The starting design is a 90-residue minibinder against a DUF6634 family protein from Bradyrhizobium. All structures and binding outcomes here are computed predictions, and none comes from an experiment.

Target: MLTRFFRFLDPTLISPDLAPRLRRLADDCEQLKAHGIVTPQMLRNAPLLEAWTPALTPEGLHLVGRAFGHPVHGDRTVMTSQLWWADPEGQWMRSLSRFYRLGSPINVDDLRGPGATVH

Starting binder: SKNKIEDKLFKEFIEIAIDDIEFLLKVIEIENPDDDEVKEMVEDVKKVLKEMIKLKDENKPEDNEKIIDLYIEISKMLRKIFPKIGVLED

Predicted complex (target, then binder):
Amino acid sequence: MLTRFFRFLDPTLISPDLAPRLRRLADDCEQLKAHGIVTPQMLRNAPLLEAWTPALTPEGLHLVGRAFGHPVHGDRTVMTSQLWWADPEGQWMRSLSRFYRLGSPINVDDLRGPGATVH
Amino acid sequence: SKNKIEDKLFKEFIEIAIDDIEFLLKVIEIENPDDDEVKEMVEDVKKVLKEMIKLKDENKPEDNEKIIDLYIEISKMLRKIFPKIGVLED
Repeated sequence: MLTRFFRFLDPTLISPDLAPRLRRLADDCEQLKAHGIVTPQMLRNAPLLEAWTPALTPEGLHLVGRAFGHPVHGDRTVMTSQLWWADPEGQWMRSLSRFYRLGSPINVDDLRGPGATVH
Repeated sequence: SKNKIEDKLFKEFIEIAIDDIEFLLKVIEIENPDDDEVKEMVEDVKKVLKEMIKLKDENKPEDNEKIIDLYIEISKMLRKIFPKIGVLED
């Protein structure tokens, strides 16, 4: 029952990279506790996510946005893995997979442009 | 009491989820104005969302499981839209 509706709970679908992602997340957790802040070194290789918007799924909170310098996807639109931590000042967040540096949230008014009419 | 707190938390979650879905649909429509398949998929999501909002507003505890089922359905539908509009999952 649970896995039929919540497929992310199905152990037969565990990806080969889940365990190493969880280990890196745990290492980052220890560093955050030790330093009290996210250091520049922790963000050194973090992709930049621009024009982002939250997306809620049964797995949790994600961001959808335009990634720059993404180590897997390059410069593409991505949906992140679920968020674990976020900067109160809005400069970064940590998904299950990696830190992201955050640019501006998506601005719907800029997408429509001046004088556009929407029904 | 405990039941009142749980009801309040459930309604807050559902309201946040509805707001998120509405905003996502708006972005999808703006960024994909000429894609008829995406437009049809968006309209399908809007129909389910309308039913979810209706049940949320009627506020009957016996409908809470149905509200959750509609939310799960919407999540699946959105995940089918994302690859068609070039959103890559990380």

The binder's first helix lays Phe13, Asp20 and Leu24 against target Ala55 and Leu56, and Phe23, Val27 and Ile30 against a hydrophobic patch around target Ile106, Val108 and Leu111. From the third helix, Tyr71 hydrogen-bonds to the backbone of target Leu56, and Arg79 forms a salt bridge with target Glu59. The binder ends in a short strand that pairs with target Thr77 and Met79.

Each design makes substitutions in the parent sequence, the best binder so far.

## Design 1

A colleague expects weaker binding with leucine in place of Ile30, alanine in place of Val87 and arginine in place of Glu89. Is that so?

Prediction: Yes, much weaker, with no reliable pose. In the parent, Ile30 meets target Leu111, Val87 rests on target Val64, Val78 and Met79, and Glu89 grazes target His73 and Met79. Their effects cannot be separated here.

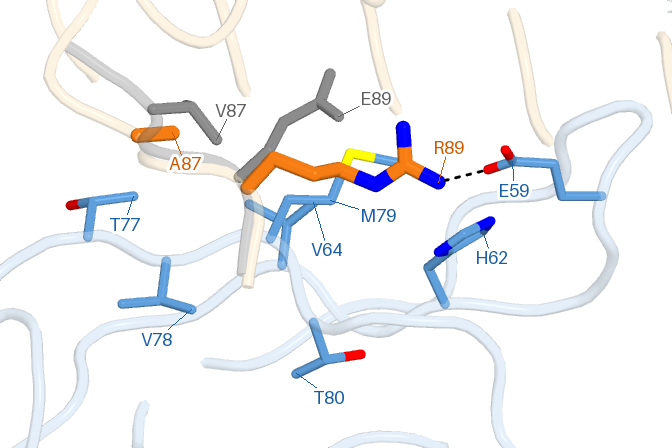
Alanine 87 and arginine 89 near target Val78 and Met79, with old side chains gray, new ones orange and target residues blue. The close-ups each come from a single predicted structure, whose polar contacts are dashed; the text follows the consensus of the predictions, so the two can differ.

## Design 2

Is isoleucine in place of Val27 worth synthesizing for tighter binding?

Prediction: Yes, binding likely improves. Valine packs against target Ile106, while isoleucine also reaches target Thr53. The extra methylene probably fills spare room while preserving the branched shape. This becomes the parent sequence.

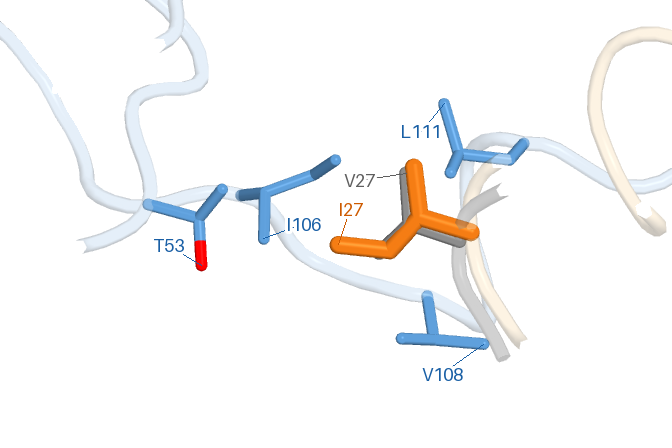
Isoleucine in place of Val27, near target Thr53 and Ile106.

## Design 3

How does histidine in place of Ile72 affect binding?

Prediction: Unfavourably, and the pose becomes uncertain. Ile72 lies against target Phe5 in this parent, and a polar imidazole may be a poorer partner for that nonpolar ring.

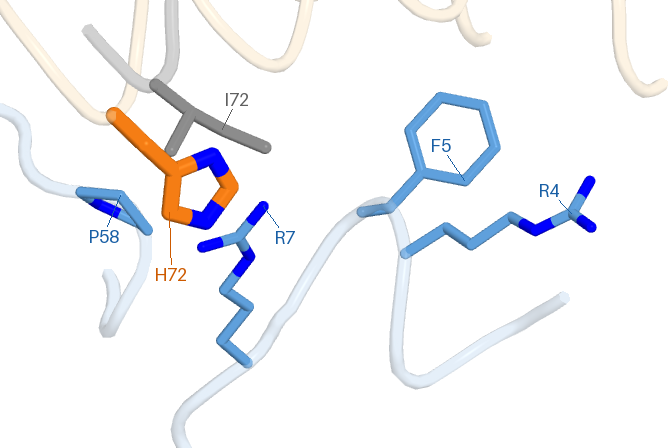
Histidine in place of Ile72, near target Phe5 and Pro58.

## Design 4

Is binding better with methionine in place of Ile30 and alanine in place of Glu89?

Prediction: No, far worse, without a dependable pose. The parent's Ile30 contacts target Leu111, and Glu89 makes a backbone hydrogen bond with target His73. Either substitution could be responsible.

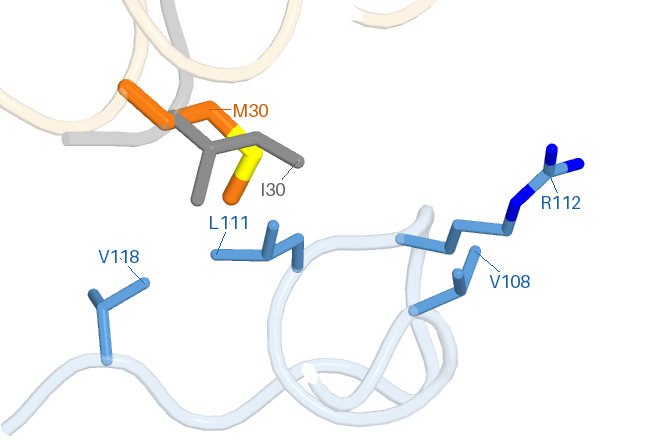
Methionine in place of Ile30, near target Leu111 and Arg112.

## Design 5

Is it neutral to put histidine in place of Arg79 and glycine in place of Asp90?

Prediction: No, it is highly detrimental, leaving no trustworthy pose. Arg79 pairs with target Glu59, while Asp90 hydrogen-bonds to target His70 and Tyr100 and forms a salt bridge with target Arg98. Losing either charged side chain could be costly.

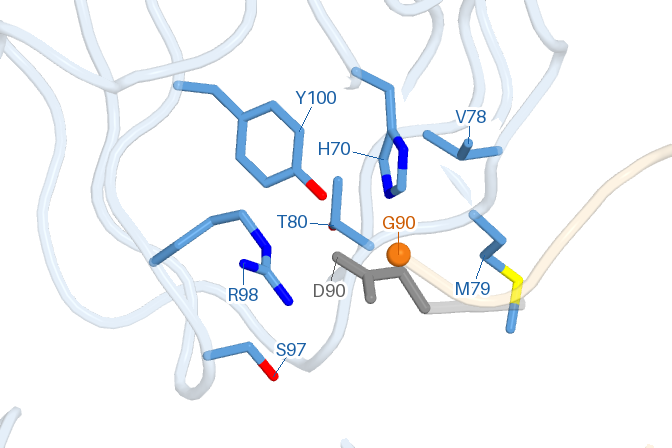
Glycine in place of Asp90, near target His70, Arg98 and Tyr100.

## Design 6

Is the effect of glutamate in place of Asn3 positive, negative or null?

Prediction: Essentially null. Neither residue keeps a contact with the target from this early position in the first helix. The parent retains Asn3.

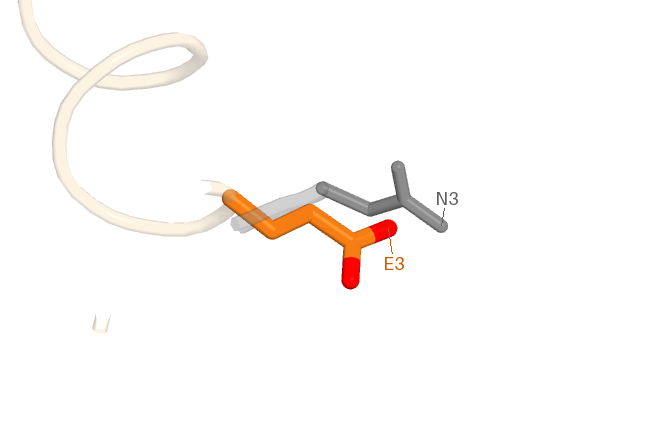
Glutamate in place of Asn3, with no target residue close enough to draw.

## Design 7

My colleague thinks serine in place of Asp20 weakens binding. Do you agree?

Prediction: Yes, greatly, and no convincing pose emerges. Asp20 packs against target Ala55 and Leu56 and hydrogen-bonds to the latter's backbone. Serine may be too short to do both jobs well.

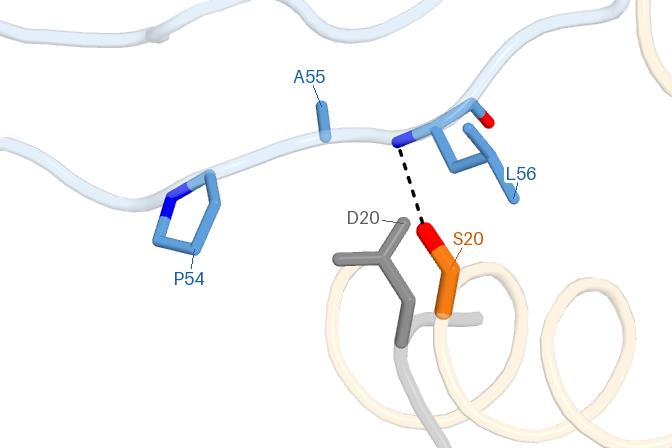
Serine in place of Asp20, beside target Pro54, Ala55 and Leu56.

## Design 8

Is a binder with valine in place of Ile16, phenylalanine in place of Leu24 and lysine in place of Glu65 worth making?

Prediction: No, it probably binds worse. Binder position 16 still only brushes target Leu56, while position 24 trades target Ala55 for Val64. Lys65 scarcely meets target Phe5, which Glu65 packs against, and binder Ile72 loses that ring too. Looser packing there may contribute.

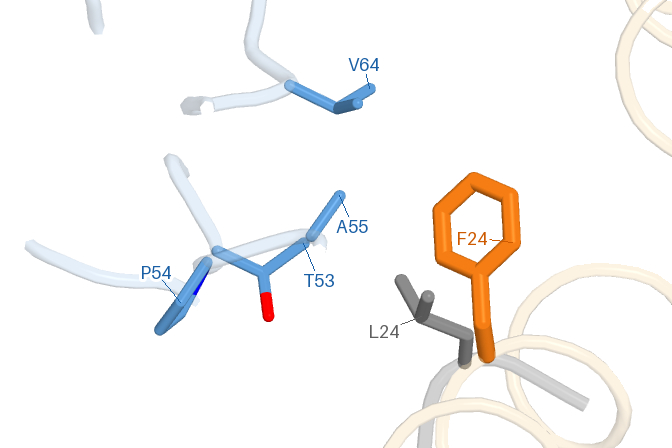
Phenylalanine in place of Leu24, near target Ala55 and Val64.

## Design 9

What is the effect of lysine in place of Phe13, valine in place of Asp20 and tyrosine in place of Phe23?

Prediction: Binding suffers. Lys13 gives up phenylalanine's contact with target Leu56. Val20 packs along target Pro54 to Leu56 but cannot make aspartate's hydrogen bond. Tyr23 keeps target Ile106 and loses Val108. Any of these losses might matter.

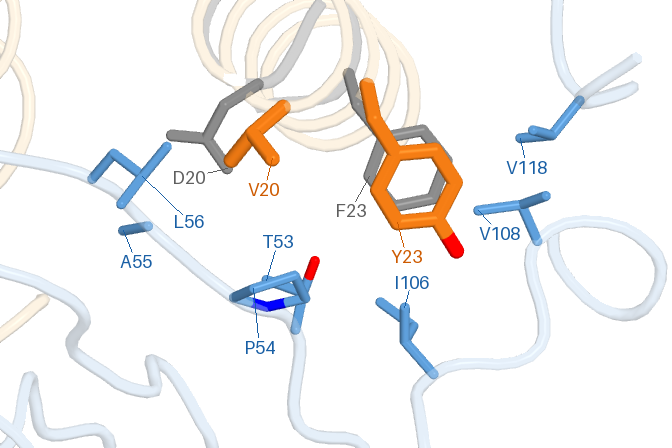
Valine 20 and tyrosine 23, near target Leu56, Ile106 and Val108.

## Design 10

Does arginine in place of Glu89 improve binding, or not?

Prediction: It does not; binding is far worse and the pose unresolved. This substitution could alone account for design 1. Glu89 bonds to target His73 through the backbone, so that contact does not explain the result, though the charge reversal might.

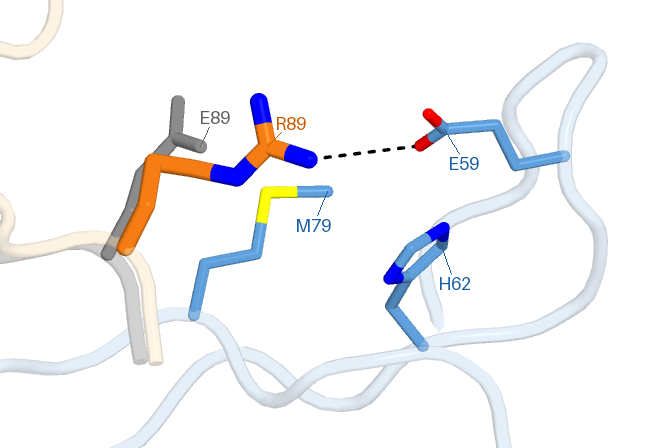
Arginine in place of Glu89, near target Glu59, His62 and Met79.

## Design 11

Is isoleucine in place of Asp20 a neutral change?

Prediction: No, it is very harmful, with no reliable pose. Isoleucine cannot reproduce aspartate's hydrogen bond to the backbone of target Leu56, and may leave that polar group covered without a partner.

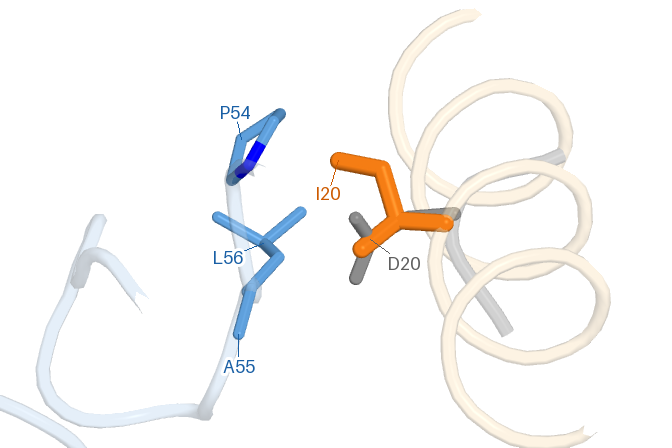
Isoleucine in place of Asp20, beside target Ala55 and Leu56.

## Design 12

Do arginine in place of Leu24 and aspartate in place of Glu31 raise affinity, lower it or leave it alone?

Prediction: They lower it. Arg24 keeps leucine's contact with target Ala55 and adds a hydrogen bond to the backbone of target Leu56. However, the shorter Asp31 loses target Leu111, and binder Ile27 slips off target Thr53. The new bond apparently does not offset the rearranged packing.

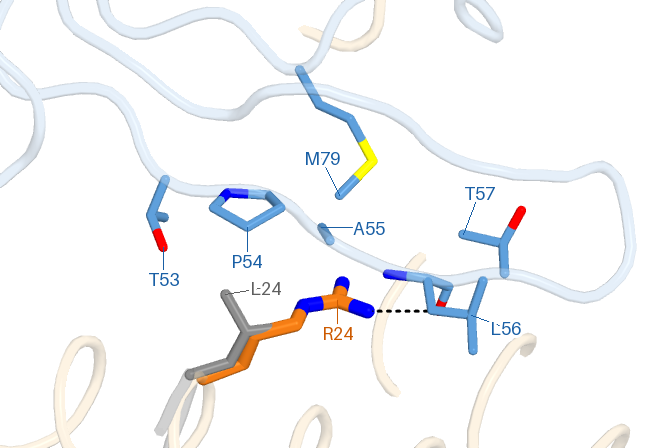
Arginine in place of Leu24, near target Ala55 and Leu56.

## Design 13

Is my colleague right that leucine in place of Glu31 and lysine in place of Asp90 give poorer binding?

Prediction: Yes, far poorer, and the pose is in doubt. Glu31 rests on target Leu111. Lysine would bring a positive charge where Asp90 pairs with target Arg98, a plausible cause that this double substitution cannot isolate.

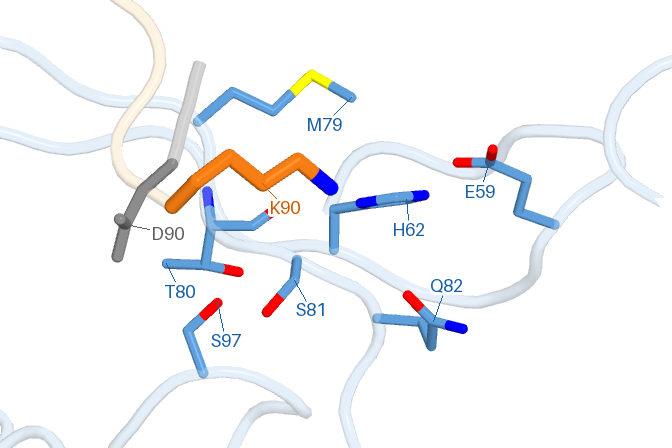
Lysine in place of Asp90, laid onto the parent's pose near target Met79 and Ser97.

## Design 14

For tighter binding, should I synthesize the variant with tyrosine in place of Leu24 and serine in place of Ile27?

Prediction: No, it likely binds much worse, and no clear pose forms. Tyrosine may crowd Leu24's spot against target Ala55, while serine removes most of the nonpolar bulk that meets target Thr53 and Ile106.

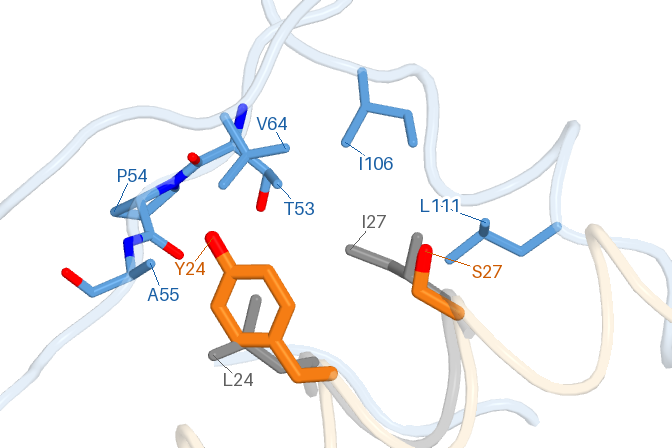
Tyrosine 24 and serine 27, near target Thr53, Ala55 and Ile106.

## Design 15

How would you characterise aspartate in place of Ser75, arginine in place of Phe82 and valine in place of Leu88?

Prediction: Favourable; binding improves. Binder positions 75 and 82 still meet target Pro58 and Met79, respectively. Val88 preserves the strand pairing and contacts with target His73 and Arg76, and adds target Val78, although binder Val87 loses target Val64. Valine's preference for strands may help, but no substitution earns sole credit. All three enter the parent sequence.

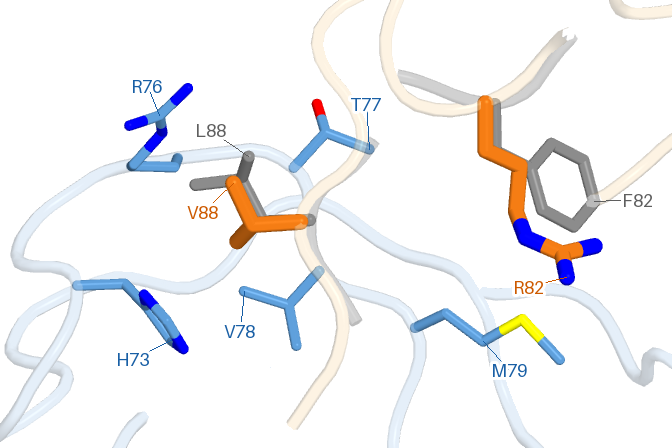
Valine 88 and arginine 82, near target Arg76, Val78 and Met79.

## Design 16

Is binding better with asparagine in place of Asp20 and arginine in place of Lys26?

Prediction: Better, yes. Asn20 retains aspartate's contacts and adds a hydrogen bond to the backbone of target Pro54, plausibly because an amide can donate as well as accept. Lys26 has no lasting contact in the parent, and Arg26 sits near the like charge of target Arg112, so asparagine seems the likelier contributor. Both are carried forward.

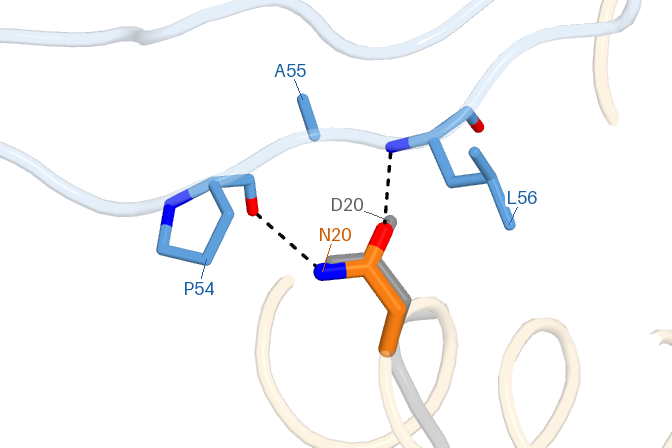
Asparagine in place of Asp20, beside target Pro54, Ala55 and Leu56.

## Design 17

Is it neutral to put serine in place of Asn20, leucine in place of Arg26 and glutamine in place of Glu31?

Prediction: No, it is detrimental. Ser20 still bonds to target Leu56 but loses the Pro54 bond and asparagine's packing. Leu26 replaces the like-charge pairing with packing on target Arg112, and Gln31 only skims target Leu111, whereas Glu31 meets target His119. The losses at position 20 may dominate.

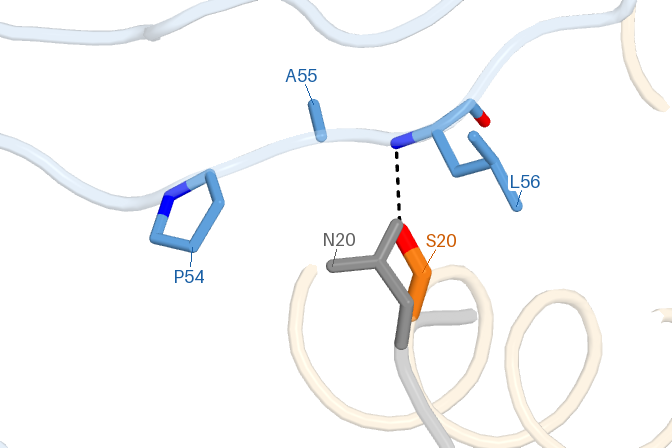
Serine in place of Asn20, beside target Pro54 and Leu56.

## Design 18

Are asparagine in place of Leu24 and histidine in place of Ile72 positive, negative or null for affinity?

Prediction: Strongly negative. Asn24 exchanges packing on target Ala55 for a hydrogen bond to the backbone of target Pro54. His72 leaves target Phe5, bonds to the backbone of target Arg4 and touches target Arg7 and Pro58. Binder Glu89 also loses its bond to target His73.

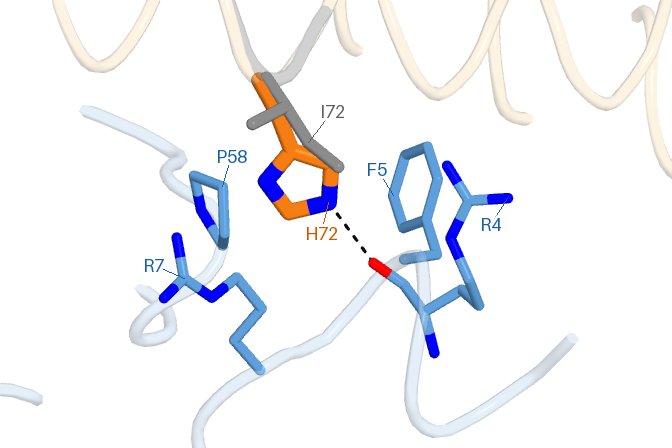
Histidine in place of Ile72 near target Arg4 and Phe5, with the parent laid onto the new pose.

## Design 19

My colleague suspects that histidine in place of Ile72, by itself, weakens the current parent. Is that true?

Prediction: Yes, greatly, enough to account for design 18. Histidine again abandons target Phe5 for Arg4, Arg7 and Pro58, and binder Phe23 shifts from target Val108 to Leu111. The polar contact seems a poor exchange for isoleucine's packing.

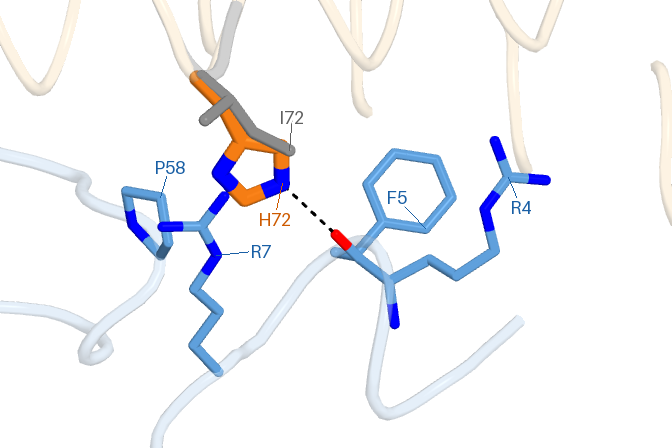
The parent laid onto the pose with histidine in place of Ile72, near target Phe5, Arg7 and Pro58.

## The resulting binder

Design 16 is the best overall, with a confidently modelled interface and far better predicted binding than the start. It carries the substitutions Asn20, Arg26, Ile27, Asp75, Arg82 and Val88.

Final binder: SKNKIEDKLFKEFIEIAIDNIEFLLRIIEIENPDDDEVKEMVEDVKKVLKEMIKLKDENKPEDNEKIIDLYIEIDKMLRKIRPKIGVVED

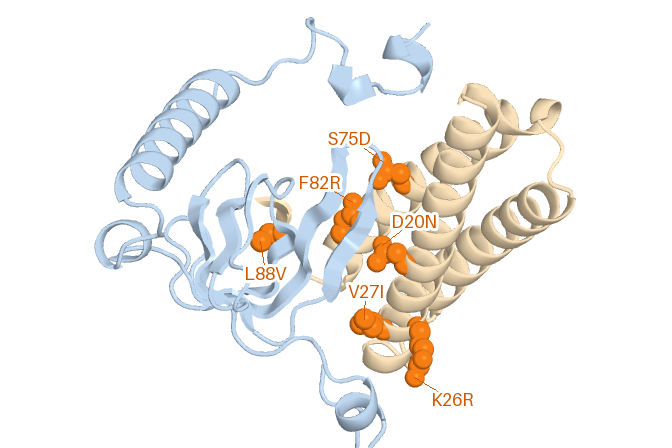
The final complex, with the target pale blue, the binder pale orange and substituted side chains as orange spheres.

## What the target wants

Along the first helix, the predictions favor a polar side chain at binder position 20 that both packs and bonds to the backbone around target Pro54 and Leu56. Asparagine appears in the best design, while serine and isoleucine fare badly. Isoleucine at 27 suits target Thr53 and Ile106. Phe13, Phe23, Leu24 and Ile30 supply the surrounding nonpolar contacts, though their replacements are tested only in combination.

On the third helix, the predictions favor isoleucine over histidine at 72, against target Phe5. The best design also keeps Tyr71's backbone bonds and Arg79's salt bridge to target Glu59.

At the binder's end, they favor valines at 87 and 88 along the target strand, glutamate at 89, and aspartate at 90 facing target His70, Arg98 and Tyr100. Arginine at 89 is best avoided, as probably is removing the acidic side chain at 90. New hydrogen bonds bought at the expense of existing packing are not predicted to pay off.